# Substitutions in a minibinder against a DUF3617 family protein

The target is a DUF3617 family protein from Vibrionaceae.

Target sequence: MTGLINKSVFTALILTSSHLHADSYDFKSGLWENSSTVEIIEIDAPPEVEKMMRSTFKKRMETETECYKSFASFLELDADQEFECKREIKRISASKVELEESCTGTDLTSKTVGEINLNGKTSTSTSTSEFETTFSDVLIKIKLKVVANGKYIGACN

Starting binder sequence: MFSFMRKKVRNFLKRLIDGLIDFLEEELEELEENGVDPDSPVVKALKFMIEKLKNRRRRFFKD

Co-folded model of the target and the binder:
Amino acid sequence: MTGLINKSVFTALILTSSHLHADSYDFKSGLWENSSTVEIIEIDAPPEVEKMMRSTFKKRMETETECYKSFASFLELDADQEFECKREIKRISASKVELEESCTGTDLTSKTVGEINLNGKTSTSTSTSEFETTFSDVLIKIKLKVVANGKYIGACN
Amino acid sequence: MFSFMRKKVRNFLKRLIDGLIDFLEEELEELEENGVDPDSPVVKALKFMIEKLKNRRRRFFKD
């Protein structure tokens, strides 16, 4: 009784522990095709500056591929030498992650709030970023929205 | 993904600053074509603003 029961309990605990560390997000690692659009939500600037900024805007969808070897790389943010950033990444569920990030540079600050929704081989993501700067004693604020979609297209090679 | 979205925002901001610089340079060129004194306050102010924007562009958006 003792030896057999002890081996069975030990084996079950090992298997349970290994299973608990398995796939914690609804995300398939591999090669993904990402697309995005950027949109101006708000400009708080002198009228002539706002007009010029809006006149240079063209809404376009941009597409790139990227290899994600893990979900951690899907969430990864590159270091930015020009800014000091504080970020918080919050798991809402296996299918949803939220981000908050505040960055400070010499004469530019930003605040970003975003989310990623996962559905295995697809993802939809949004973020809103607010930038604030002072130029010639004029305060300029710009609020941008990014909508991004991703889909798994194969293994990384 | 967040790196991808941040890159798109950064490229968008780069285009906005380049557009503003181009606008101010066009205004400066128009003043010069109309014979405005190159030492006048308005021409000096435009040149100063353009240089400040170019310095910020170089600092924040390395190519």

All structures and binding effects described here are computed predictions, and none has been measured.

## Round 1: F2L/S3R

At the start of the binder's first helix, Phe2 rests on target Leu75, Leu77, Leu99 and Ile116, while Ser3 hydrogen-bonds to target Asp78 and the Glu76 backbone. Upon F2L/S3R, the complex is predicted to form more readily, and both substitutions are carried forward.

Leu2 keeps the hydrophobic contacts and adds a backbone hydrogen bond to target Phe74. Arg3 forms salt bridges with target Glu66, Glu76 and Asp78. A positive charge plausibly suits this acidic cluster, although neither substitution can be credited alone.

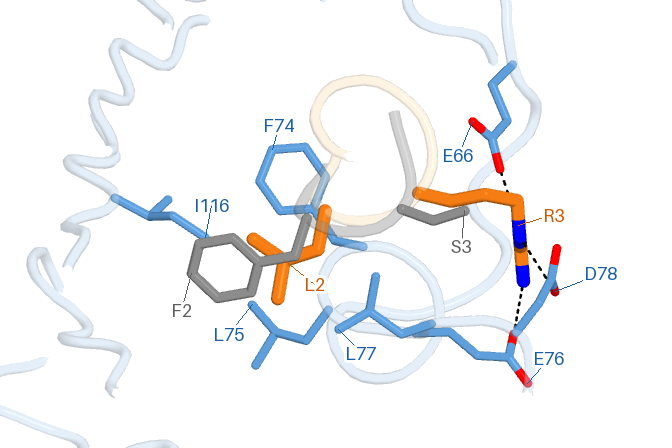
F2L/S3R near target Glu66, Leu75, Glu76, Leu77, Asp78 and Ile116, with old side chains gray, new ones orange and target residues blue. The close-ups each come from a single predicted structure, whose polar contacts are dashed; the text follows the consensus of the predictions, so the two can differ.

## Round 2: L53I

Leu53, in the binder's second helix, lies against target Phe135. With L53I, predicted affinity stays about level with the running best, so leucine remains. Ile53 touches the same ring, which apparently accepts either isomer.

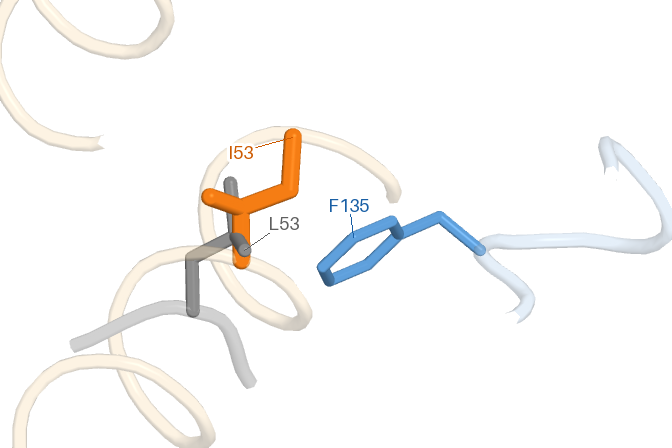
L53I beside target Phe135.

## Round 3: L2E/F12W

Binder Leu2 occupies the target's leucine-rich patch, and Phe12, farther along the first helix, contacts target Val38, Ile40 and Phe57, as well as Leu144. Once L2E/F12W is made, the modelled interaction is severely undermined, and the pair is discarded.

The binder cannot be placed reliably, so its new contacts are unknown. Burying a carboxylate among leucines could be costly, but this round cannot separate that effect from the larger ring at position 12.

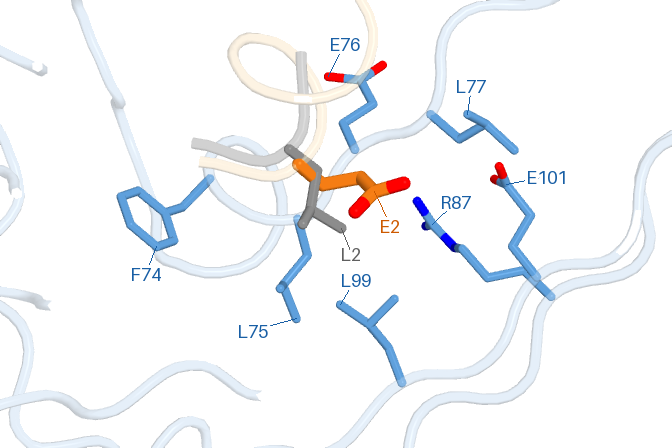
L2E with target Phe74, Leu75, Leu77 and Leu99.

## Round 4: R56I

Arg56, in the binder's second helix, forms a salt bridge with target Asp107 and a hydrogen bond to Thr133. The R56I variant is predicted to bind better and becomes the running best.

Ile56 gives up these polar bonds and packs against target Asp107 and Phe135. Covering the aromatic ring may be worth more than an ion pair that must compete with water.

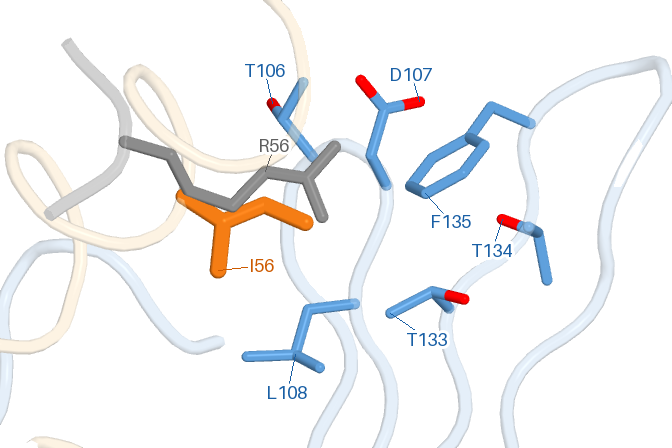
R56I among target Asp107, Thr133 and Phe135.

## Round 5: V9T/I56L

Binder Val9 touches target Phe131 and Val146, and Ile56 touches target Asp107 and Phe135. The V9T/I56L variant performs on par with the running best in the prediction and is not adopted.

Thr9 retains Phe131 but loses Val146, while Leu56 keeps isoleucine's partners. Both replacements preserve side-chain size, which may explain why the pair is tolerated.

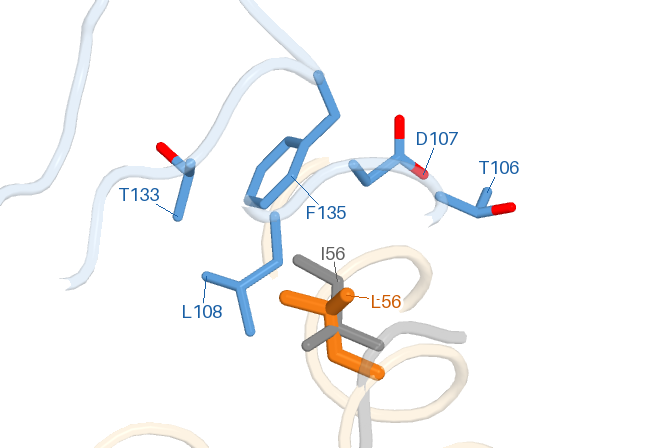
I56L beside target Asp107 and Phe135.

## Round 6: F60Y

Phe60, late in the binder's second helix, sits against target Glu82, Phe83, Gly105, Thr106 and Leu108. Computed binding after F60Y is comparable to that of the running best, and phenylalanine stays.

Tyr60 keeps most of this packing and hydrogen-bonds to target Asp107 and the Thr106 backbone. These bonds may merely replace those the partners would make with water.

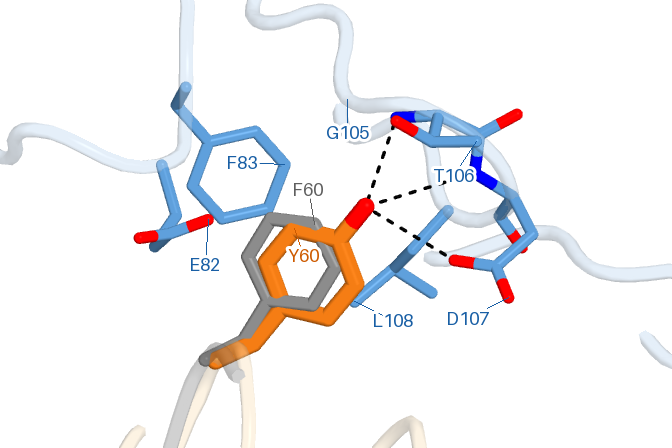
F60Y among target Glu82, Phe83, Thr106, Asp107 and Leu108.

## Round 7: F60H

Histidine next replaces the same binder ring, which lies against target Phe83 and Leu108. Upon F60H, the complex is expected to form about as readily, leaving the running best unchanged.

His60 loses Leu108 but hydrogen-bonds to the backbone of target Glu82 and Thr106. The site seems to accommodate rings of differing polarity.

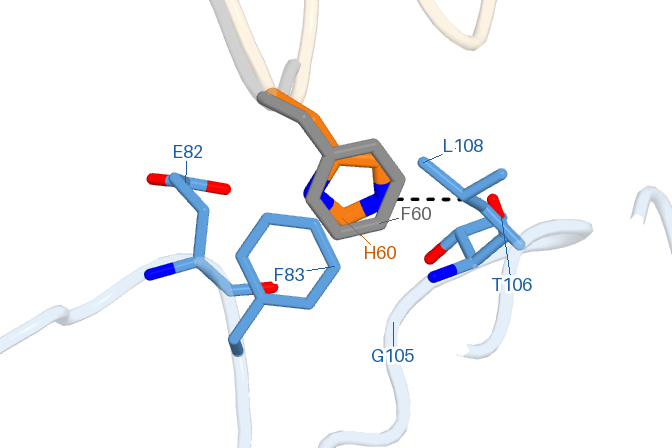
F60H among target Glu82, Phe83, Thr106 and Leu108.

## Round 8: F12W

Binder Phe12, which in the running best contacts target Val38, Ile40 and Leu144, is now replaced alone. Predicted affinity is essentially retained with F12W, and the substitution is set aside.

Trp12 keeps Val38 and exchanges the other partners for target Phe57. Since tryptophan is tolerated by itself, L2E is the likelier cause of the loss in round 3.

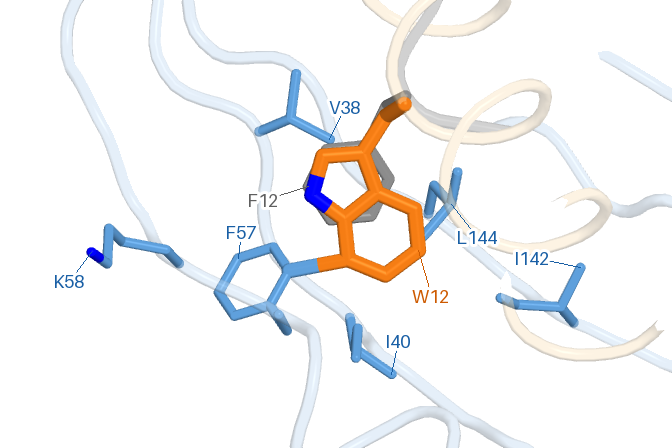
F12W near target Val38, Ile40, Phe57 and Leu144.

## Round 9: M1N

Met1, just ahead of the binder's first helix, packs against target Asn34 and Phe74, and its backbone hydrogen-bonds to target Tyr68 and Phe74. Once M1N is made, the predicted interaction is greatly weakened, so methionine stays.

Asn1 still holds Phe74 and gains a hydrogen bond to target Ser125, but loses Asn34 and Tyr68. A short amide probably cannot fill the space that the long, nonpolar methionine occupies.

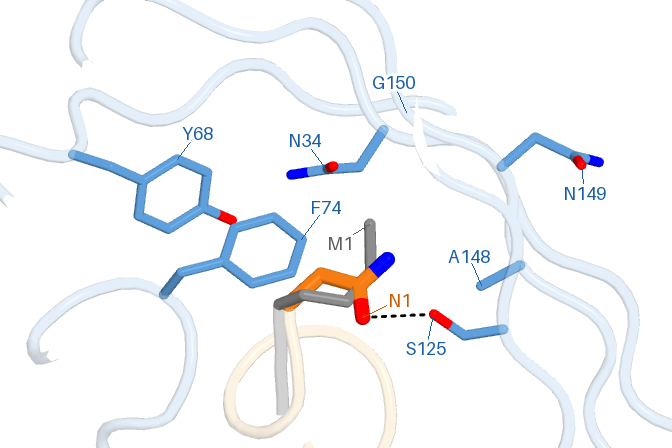
M1N among target Asn34, Tyr68, Phe74 and Ser125.

## Round 10: R59I

Arg59, in the binder's second helix, forms a salt bridge with target Glu82 and touches Thr106. The R59I variant shows no clear predicted gain or loss and is not kept. Ile59 touches only Glu82, suggesting that the salt bridge is dispensable or that packing compensates for it.

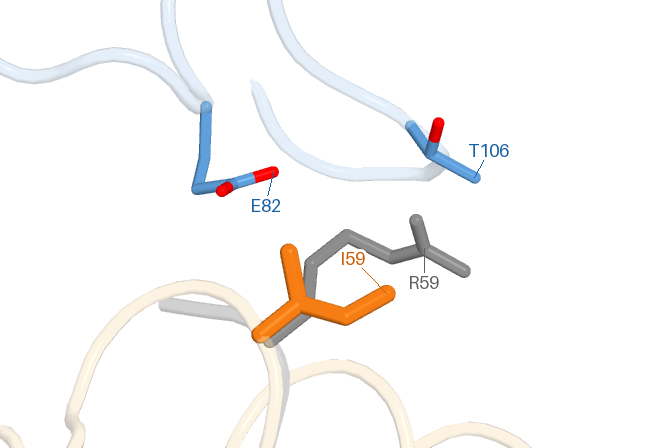
R59I beside target Glu82 and Thr106.

## Round 11: L2N

Binder Leu2 nestles among target Leu75, Leu77, Leu99 and Ile116. Against the target, the L2N variant is predicted to perform worse than the running best and is dropped.

Asn2 leaves this patch, touching target Phe74 and hydrogen-bonding to Ser125, while binder Met1 loses its bonds to target Tyr68 and Phe74. Together with round 3, this suggests that a hydrophobic residue here positions the whole N-terminus.

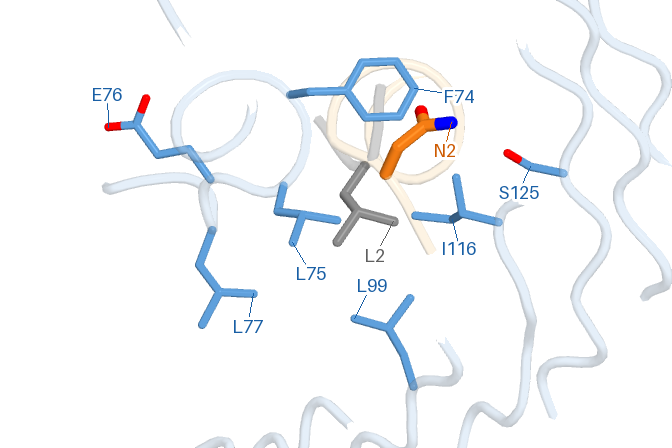
L2N near target Phe74, Leu75, Leu77, Leu99, Ile116 and Ser125.

## Round 12: K8L

Lys8, in the binder's first helix, forms salt bridges with target Glu62 and Glu64. Modelled binding after K8L roughly matches that of the running best, and lysine remains. Leu8 packs against target Ser36 and Glu62, perhaps offsetting the lost charge pairing.

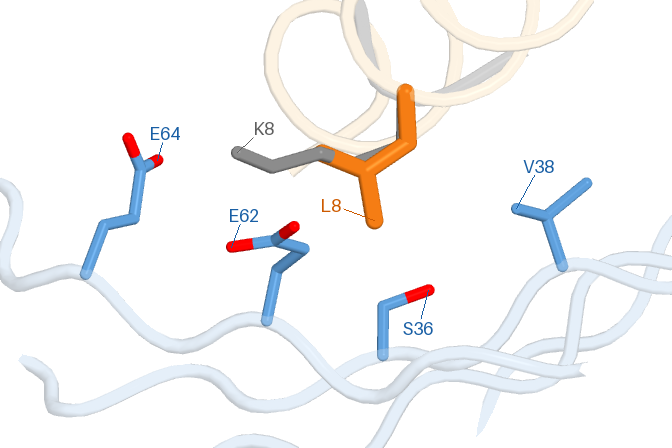
K8L near target Ser36, Glu62 and Glu64.

## Round 13: M1A/K52W

Binder Met1 contacts target Asn34, Tyr68 and Phe74. Lys52, in the second helix, pairs with target Asp107 and touches Phe135. Upon M1A/K52W, the complex is predicted to form far less readily, and neither substitution is kept.

Ala1 retains only Phe74, while Trp52 trades the salt bridge for packing across target Thr133, Phe135 and Ile140. The resemblance to M1N points toward the missing methionine, but K52W may also contribute.

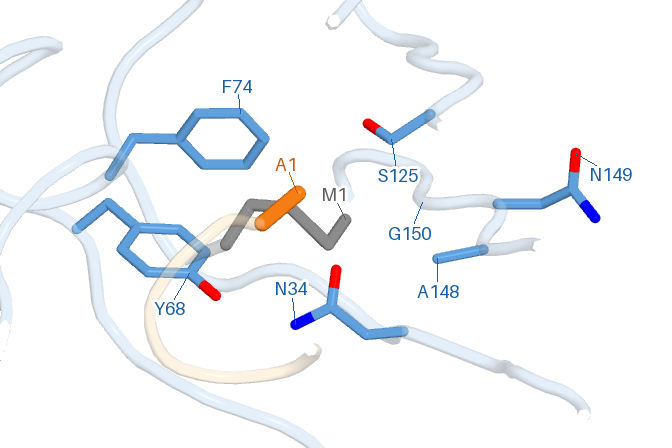
M1A among target Asn34, Tyr68 and Phe74.

## Round 14: F23D

Phe23, in the binder's first helix, lies against target Glu48, Val49 and Met52. With F23D, predicted affinity improves over the running best, and the substitution is carried forward.

Asp23 touches only Met52, which binder Leu24 now also reaches. The contacts do not readily explain the gain, since packing is lost and a negative charge appears near target Glu48.

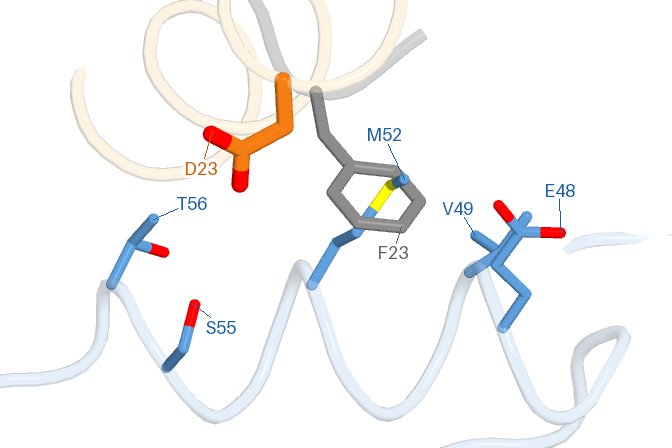
F23D near target Glu48, Val49 and Met52.

## Round 15: R6F

Arg6, in the binder's first helix, touches target Leu77 and forms a salt bridge with Glu101, despite the nearby positive charge of target Arg87. Once R6F is made, the computed interaction is weakened, so arginine stays.

Phe6 packs more widely, against target Leu77, Leu99, Glu101 and Thr112. Covering the Glu101 carboxylate without a countercharge probably costs more than this packing returns.

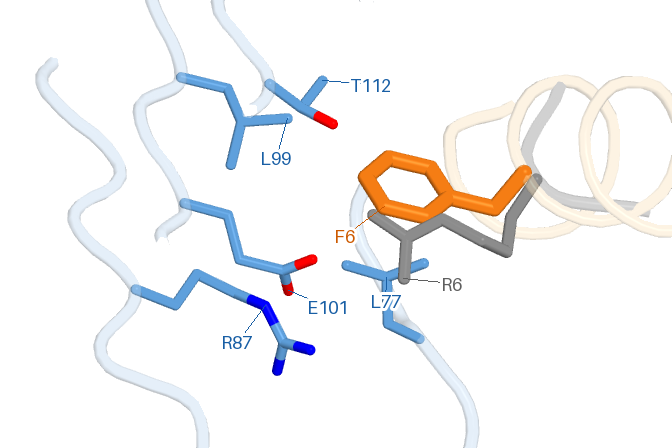
R6F among target Leu77, Arg87, Leu99, Glu101 and Thr112.

## Round 16: F12Y/E27K

Binder Phe12 contacts target Val38, Ile40, Phe57 and Leu144, and Glu27, in the same helix, sits near the like-charged target Glu48. The F12Y/E27K variant offers no evident change in predicted binding and is not adopted.

Tyr12 loses Phe57, while Lys27 forms a salt bridge with Glu48. The two effects may each be small, or they may cancel.

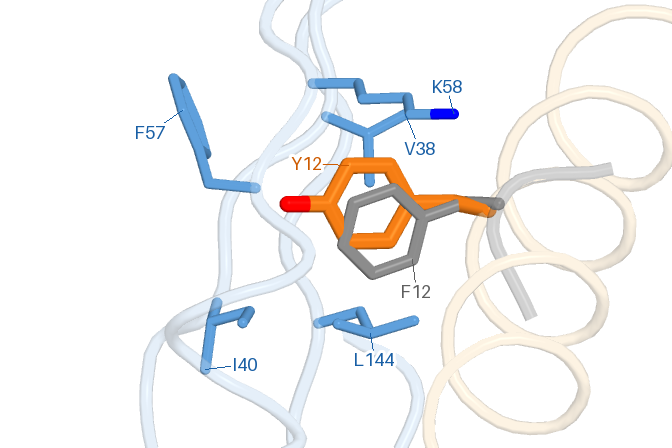
F12Y near target Val38, Ile40, Phe57 and Leu144.

## The final design

The best design is the one from round 14, carrying F2L/S3R/F23D/R56I. It is predicted to bind far better than the starting binder, and its interface is modelled with confidence.

Final binder sequence: MLRFMRKKVRNFLKRLIDGLIDDLEEELEELEENGVDPDSPVVKALKFMIEKLKNIRRRFFKD

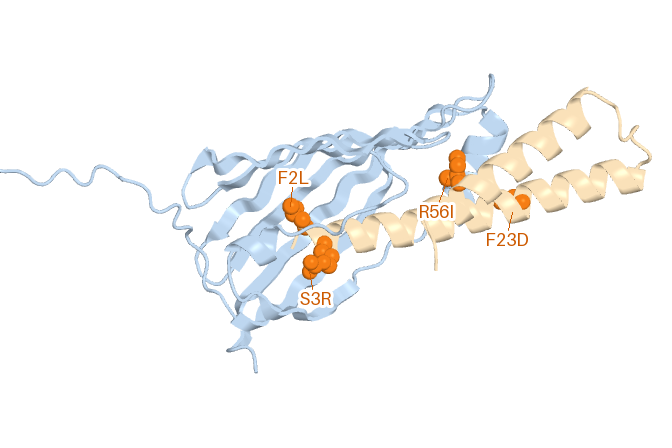
The final complex, with the target pale blue, the binder pale orange and side chains that differ from the start as orange spheres.

## What the predictions favor

The binder's N-terminus appears to carry much of the interface. The predictions favor methionine at position 1 against target Asn34 and Phe74, and a hydrophobic residue such as leucine at position 2 against target Leu75, Leu77 and Ile116. They favor arginine at position 6 opposite target Glu101. Arginine at position 3 complements target Glu66, Glu76 and Asp78, although its predicted benefit is seen only alongside Leu2.

Elsewhere, the predictions favor an aliphatic side chain at binder position 56 against target Phe135 and, for unclear reasons, aspartate over phenylalanine at 23. Positions 12 and 60 accept several aromatic rings, and positions 8 and 59 can exchange a salt bridge for packing with little predicted effect.

The changes to avoid are shortening Met1, placing a polar or charged residue at position 2, and replacing Arg6 with an uncharged ring.